# Shaping a minibinder against a bacterial transcriptional regulator

The binder covers a mostly helical patch on its target, a bacterial transcriptional regulator. Here a short loop leads into a helix that exposes leucine, cysteine and threonine, with arginine, lysine and glutamine side chains nearby. The 83-residue binder meets this surface with its second and third helices and the loop between them.

Target sequence: MDEIAKTLAAIEDPKVIEDFLNSILTEKEVFDISSRWELVKYLDEGTPQRAIANDLGLSLCKITRGSKELQKNHSAFKIVLDFFKKL

Starting binder: SVDEELEEIKEILKKMLSIAKGAGKPSYEEFIAALENSIESIELIQEMENPEVRAESIELLMDFMKKMAKKHPKQLAEVLAQQ

In silico complex, binder last:
């Protein structure tokens, strides 16, 4: 995972990153990652967990896990969201 | 305390899960999955440090368990009779 992270961090063109991810992941895995990204955005915006469960149809455990990761000190989710918000 | 209550609920759910798996019936598969999801959610909640996030997560868990009980009334009744 470290080598993949270092390689992706060196790529500036998001199309190259997107093409790589679509090549290595199944359609189901792409959908799952995309759904988890939407979940993280909803949680950060302050959307109640019950509303997220109804809107996204995600499992209890995915929502609980996302909430746990987002509330951590030095959350990787918060760091990545800060980059997203600057785009 | 909330942590003691979560641990009690988790232990009750684990007993129910053991009984439900022992039934060996395909009709229990969704009930078993719901019990497993509830137990995992409790374990995640117990690791949360932020009390406001934890309280909201507990509310979602309680809503999920209420829906599970309504959706699987036969399986729940059979498991409770064996405790």
């Amino acid at each position: 995972m470290d080598e993949i992270a270092k390689t992706l961090a060196a790529i500036e063109d998001p199309k190259v990153i997107e093409d790589f991810l679509n090549s290595i992941l199944t359609e189901k895995e792409v959908f799952d990652i995309s759904s988890r990204w939407e979940l993280v955005k909803y949680l950060d915006e302050g959307t109640p967990q019950r509303a997220i469960a109804n809107d996204l149809g995600l499992s209890l455990c995915k929502i609980t896990r996302g909430s746990k990761e987002l509330q951590k000190n030095h959350s990787a989710f918060k760091i990545v969201l800060d980059f997203f918000k600057k785009l | 305390s909330v942590d003691e209550e979560l641990e009690e609920i988790k232990e009750i759910l684990k007993k129910m899960l053991s009984i439900a798996k022992g039934a060996g019936k395909p009709s229990y598969e969704e009930f078993i999955a719901a019990l497993e999801n509830s137990i995992e959610s409790i374990e995640l909640i117990q690791e949360m440090e932020n009390p406001e996030v934890r309280a909201e997560s507990i509310e979602l868990l309680m809503d999920f368990m209420k829906k599970m009980a309504k959706k699987h009334p036969k399986q729940l009744a059979e498991v409770l009779a064996q405790q």

All structures and binding effects here are computed predictions, not experimental measurements. Each round makes substitutions in the running best, initially the starting binder, and is compared with it.

## Round 1: S41G

Binder Ser41, in helix 2, rests against target Leu60 and hydrogen-bonds to target Thr64. What happens when glycine removes its side chain?

Result: Predicted affinity is lower, so the starting binder stays. Gly41 only grazes target Cys61 and Thr64, and binder Asn37 loses contact with Cys61. In this setting, the serine probably helps hold helix 2 in place.

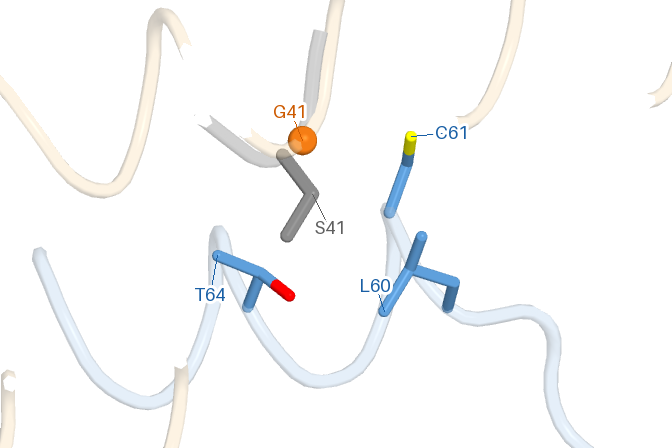
S41G beside target Leu60, Cys61 and Thr64, with the old side chain in gray, the new residue in orange and target residues in blue. These views use one predicted model apiece and draw its polar contacts as dashes; the text goes by what most predictions agree on, which may be fewer bonds.

## Round 2: N37D+L44N

In binder helix 2, Asn37 touches target Cys61, while Leu44 lies against target Thr64, Arg65 and Lys68. How do an acid and an amide fare in their places?

Result: The pair ranks higher and becomes the running best. Asp37 contacts target Leu60 and Cys61 and hydrogen-bonds to the Cys61 backbone. Asn44 keeps the leucine's neighbours while adding hydrogen bonds to that backbone, Thr64 and Lys68. Short polar groups seem to suit this helix start, where backbone groups often need partners, though neither substitution can be credited alone.

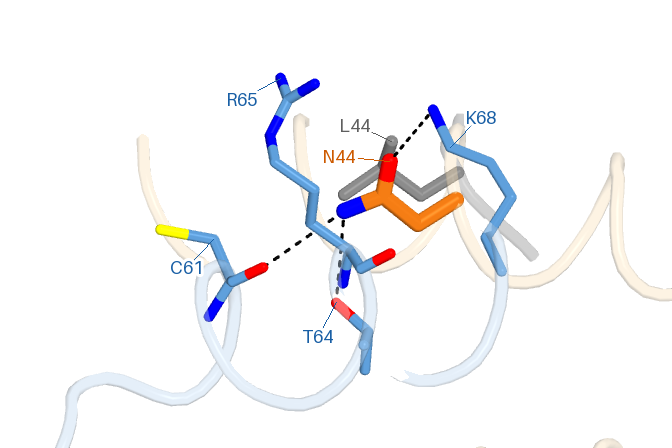
L44N with target Cys61, Thr64, Arg65 and Lys68.

## Round 3: D37H+E47Q

Binder Asp37 holds target Leu60 and Cys61, and binder Glu47 forms a salt bridge with target Lys68. What follows when histidine and glutamine replace these acids?

Result: The design ranks far lower and is dropped. No reliable bound arrangement emerges, so its contacts cannot be read. Lost negative charge or histidine's bulk could be responsible.

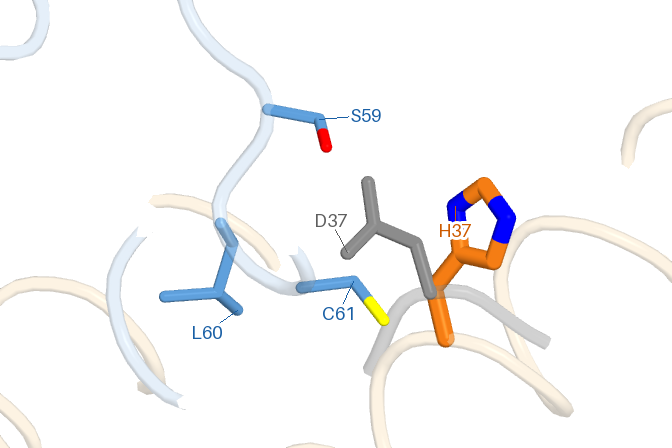
D37H with target Ser59, Leu60 and Cys61.

## Round 4: F64M

Binder Phe64, in helix 3, leans on target Leu60. Does it matter if a flexible methionine replaces the ring?

Result: Predicted affinity is about the same, and Phe64 stays. Met64 also meets target Leu60, suggesting that either hydrophobic side chain can cover it.

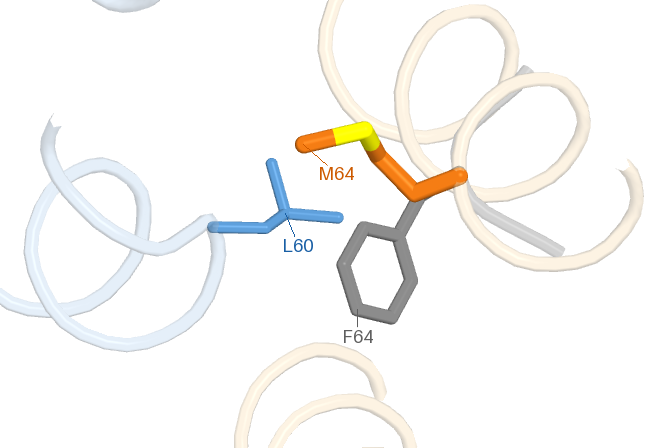
F64M next to target Leu60.

## Round 5: E47A+L60Y

Binder Glu47 pairs with target Lys68, while the binder's own Leu60, in helix 3, touches target Gln49, Arg50 and Leu60. What comes of shrinking the first and enlarging the second?

Result: This is expected to be a weaker binder, and it is set aside. Ala47 still touches Lys68 but cannot form the salt bridge. Tyr60 extends to target Ala53, while binder Ile45 loses target Thr64. The missing charge or an awkward ring may explain the decline.

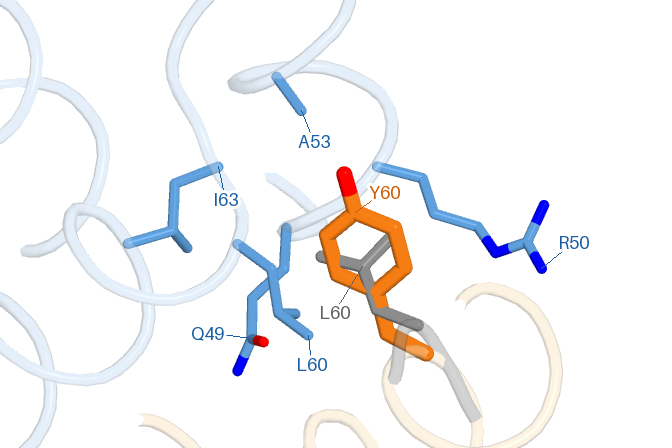
L60Y among target Gln49, Arg50, Ala53, Leu60 and Ile63.

## Round 6: S41G

Now flanked by Asp37 and Asn44, binder Ser41 touches target Leu60 and hydrogen-bonds to target Thr64 and the Cys61 backbone. What does glycine do in these surroundings?

Result: This time predicted affinity is higher, and Gly41 joins the running best. Glycine itself makes little contact, but binder Asp37 gains a hydrogen bond to target Ser59, binder Leu60 reaches target Ile63, and binder Phe64 reaches target Ala53. Binder Glu40's salt bridge to target Arg65 disappears, as do some contacts with target Gln71.

With Asp37 and Asn44 supplying hydrogen bonds, the serine may be redundant, and removing it may let the helices settle differently. The same substitution can have opposite effects depending on its neighbours.

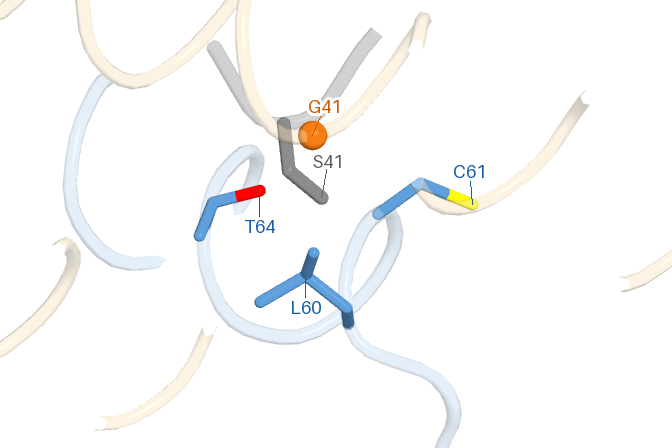
S41G facing target Leu60, Cys61 and Thr64.

## Round 7: V53N

Binder Val53, early in helix 3, touches target Gln71. How does a polar asparagine compare?

Result: The ranking is essentially unchanged, so valine remains. Asn53 keeps the Gln71 contact and hydrogen-bonds to target Ser67. That bond may merely repay the cost of taking the amide out of water.

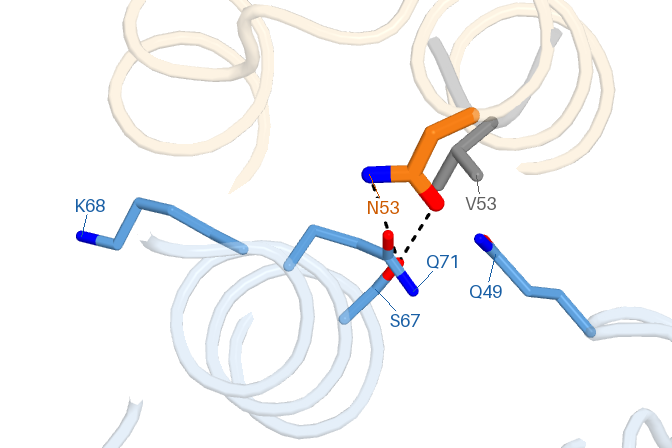
V53N near target Gln49, Ser67, Lys68 and Gln71.

## Round 8: L60V

Binder Leu60 now nestles among target Gln49, Arg50, Leu60 and Ile63. What does the shorter valine do here?

Result: It ranks lower, and leucine is retained. Val60 keeps the other neighbours but misses target Ile63. Reduced reach is a likely cause, and valine is also less comfortable in a helix.

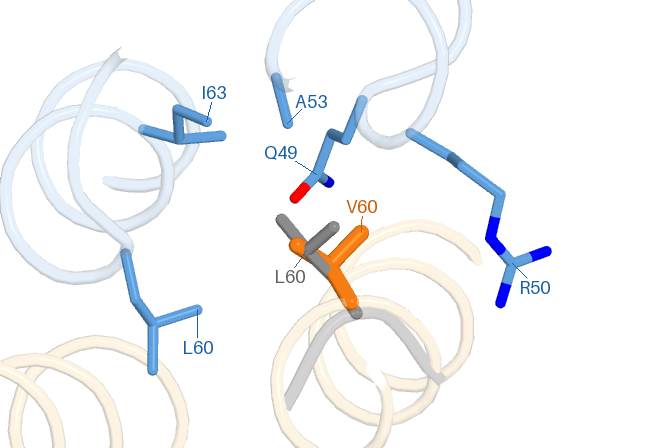
L60V among target Gln49, Arg50, Ala53, Leu60 and Ile63.

## Round 9: I45V+E47Y

In binder helix 2, Ile45 contacts target Thr64 and Glu47 pairs with target Lys68. How do valine and tyrosine perform there?

Result: Predicted affinity falls, and neither is kept. Val45 only brushes Thr64, and Tyr47 lies against Lys68 without a salt bridge. The binder's loop regains contacts with target Gln71, apparently too little to compensate. Either substitution could carry the cost.

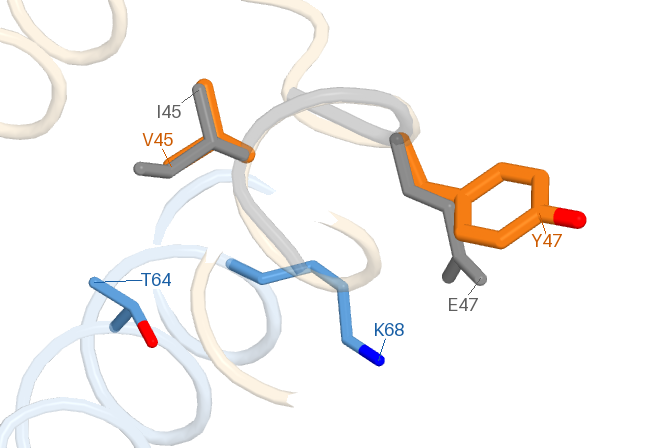
I45V+E47Y with target Thr64 and Lys68.

## Round 10: F64K

Binder Phe64 now covers target Ala53, Ser59 and Leu60. What happens with a positively charged lysine?

Result: A much weaker binder is expected, so Phe64 stays. Lys64 hydrogen-bonds to the backbone of target Leu58 but gives up the ring's packing. Since methionine was tolerated earlier, this position probably needs hydrophobic bulk more than aromaticity.

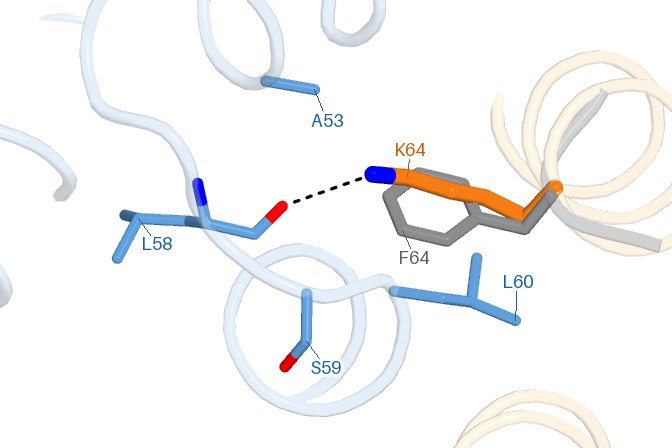
F64K with target Ala53, Leu58, Ser59 and Leu60.

## Round 11: D37E

Binder Asp37 hydrogen-bonds to target Ser59 and the backbone of target Leu60 and Cys61. Glutamate has the same charge and is one carbon longer; how much does that matter?

Result: The variant ranks far lower and is discarded. Glu37 keeps the bond to the Leu60 backbone but loses those to Ser59 and Cys61. Packing by binder Ile45, Leu60 and Phe64 also thins. The site appears to need a carboxylate at just the right distance, which would also fit the histidine variant's decline.

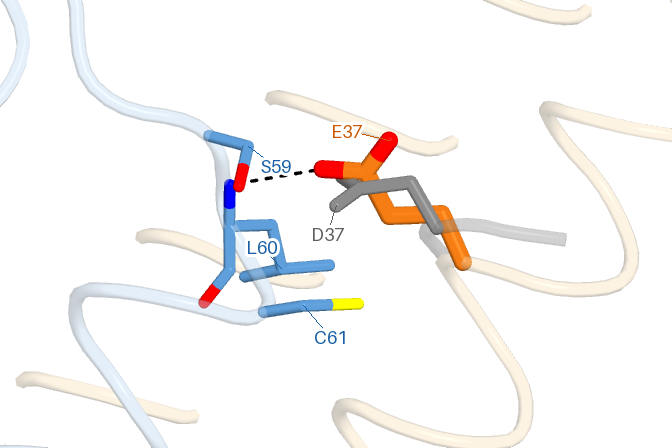
D37E with target Ser59, Leu60 and Cys61.

## Round 12: I12L

Binder Ile12, in helix 1, has no lasting contact with the target. Does its isomer leucine make a difference?

Result: The design ranks about level, and Ile12 stays. Leu12 likewise remains clear of the target.

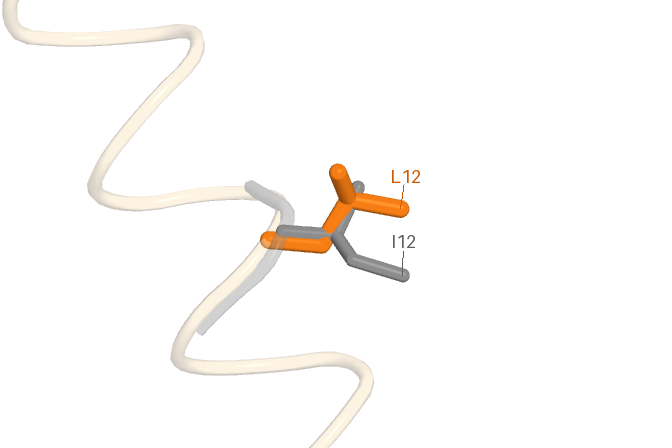
I12L, with no target residue close enough to show.

## Round 13: K21R

Binder Lys21 also sits in helix 1, off the interface. What does arginine bring?

Result: Predicted affinity holds steady, and the running best stands. Arg21 preserves the charge and finds no consistent partner on the target.

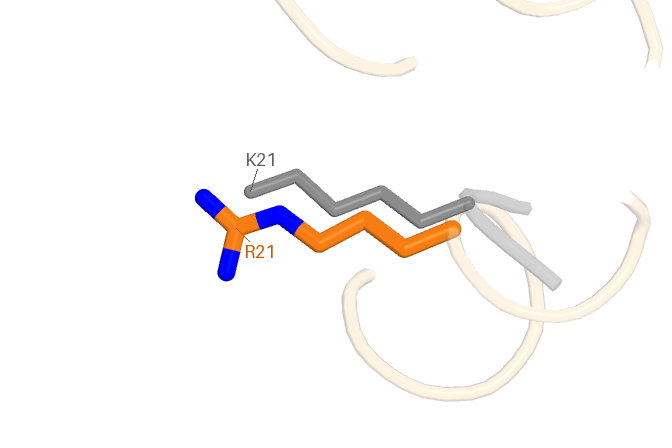
K21R, with no target residue within the close-up.

## Round 14: E59D

Binder Glu59, in helix 3, just skims target Arg50. What is the effect of shortening this acid?

Result: The ranking hardly moves, so Glu59 is kept. Asp59 is equally marginal to Arg50, which probably explains why length matters less here than at binder position 37.

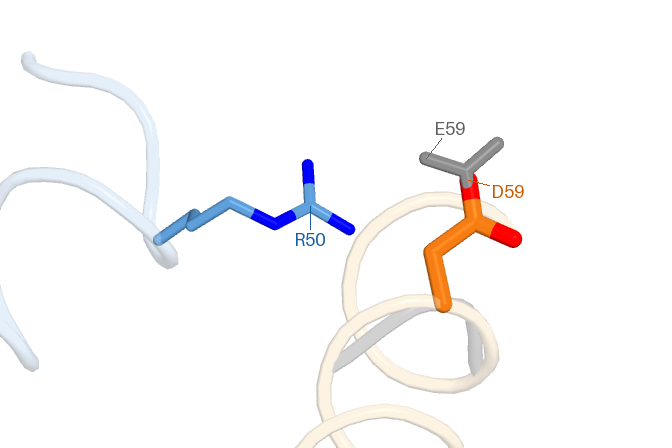
E59D near target Arg50.

## Round 15: E40R+Q83L

Binder Glu40, in helix 2, touches target Cys61, while the terminal Gln83 has no regular target contact. What do a charge reversal and a hydrophobic end do?

Result: Expected binding is similar, and neither is adopted. Arg40 still touches Cys61, and Leu83 stays off the interface. Glu40 had already lost its salt bridge, so its charge may count for little.

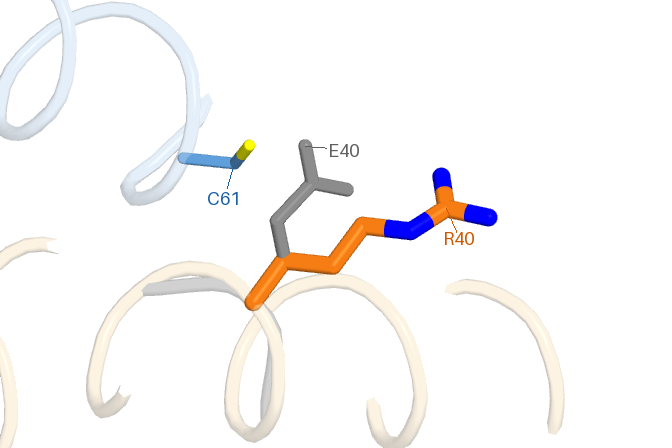
E40R beside target Cys61.

## Round 16: K21R+Q83L

Binder Lys21 and Gln83 both lack sustained contact with the target. What happens when arginine and leucine replace them together?

Result: The two designs rank about equally, leaving the running best in place. Neither new side chain engages the target.

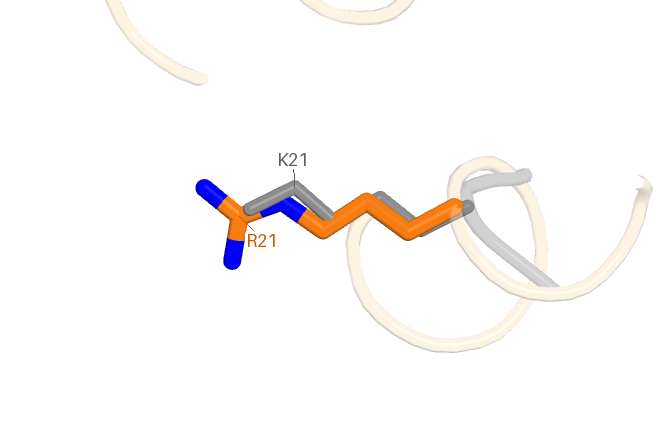
K21R, with no target residue near enough to draw.

## What this target wants from a binder

The best design overall carries N37D+S41G+L44N. It ranks far higher than the starting binder, and its interface is predicted with confidence.

Final binder: SVDEELEEIKEILKKMLSIAKGAGKPSYEEFIAALEDSIEGIENIQEMENPEVRAESIELLMDFMKKMAKKHPKQLAEVLAQQ

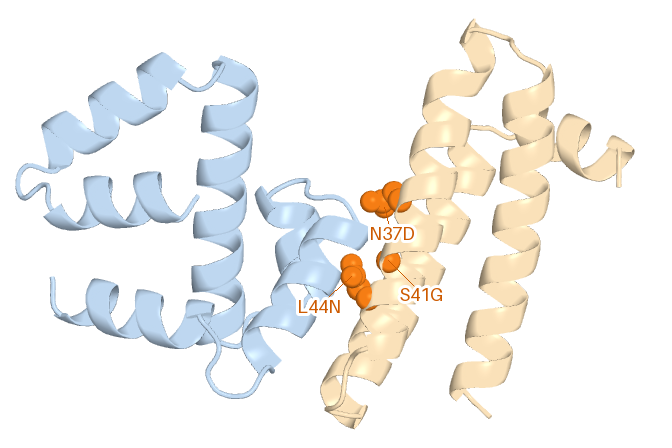
The final complex, with the target in pale blue, the binder in pale orange and the substituted positions as orange spheres.

On binder helix 2, the predictions favor short polar side chains: Asp37 against target Ser59, Leu60 and Cys61, and Asn44 against target Cys61, Thr64 and Lys68. Glycine at binder position 41 is favored only with that pair present. Binder Glu47 seems worth keeping opposite target Lys68, as does Ile45 against target Thr64, although neither was changed alone.

On helix 3, they favor hydrophobic cover for target Leu60, with leucine at binder position 60, reaching target Ile63, and phenylalanine or perhaps methionine at 64. Binder Glu56 and Ser57 hydrogen-bond to target Gln49, and binder Asp63 pairs with target Arg50, but their importance is untested.

Binder positions 12, 21, 40, 53, 59 and 83 tolerate the substitutions tried. The predictions argue against a longer or bulkier residue at binder position 37, a shorter one at 60, and lysine in place of hydrophobic packing at 64.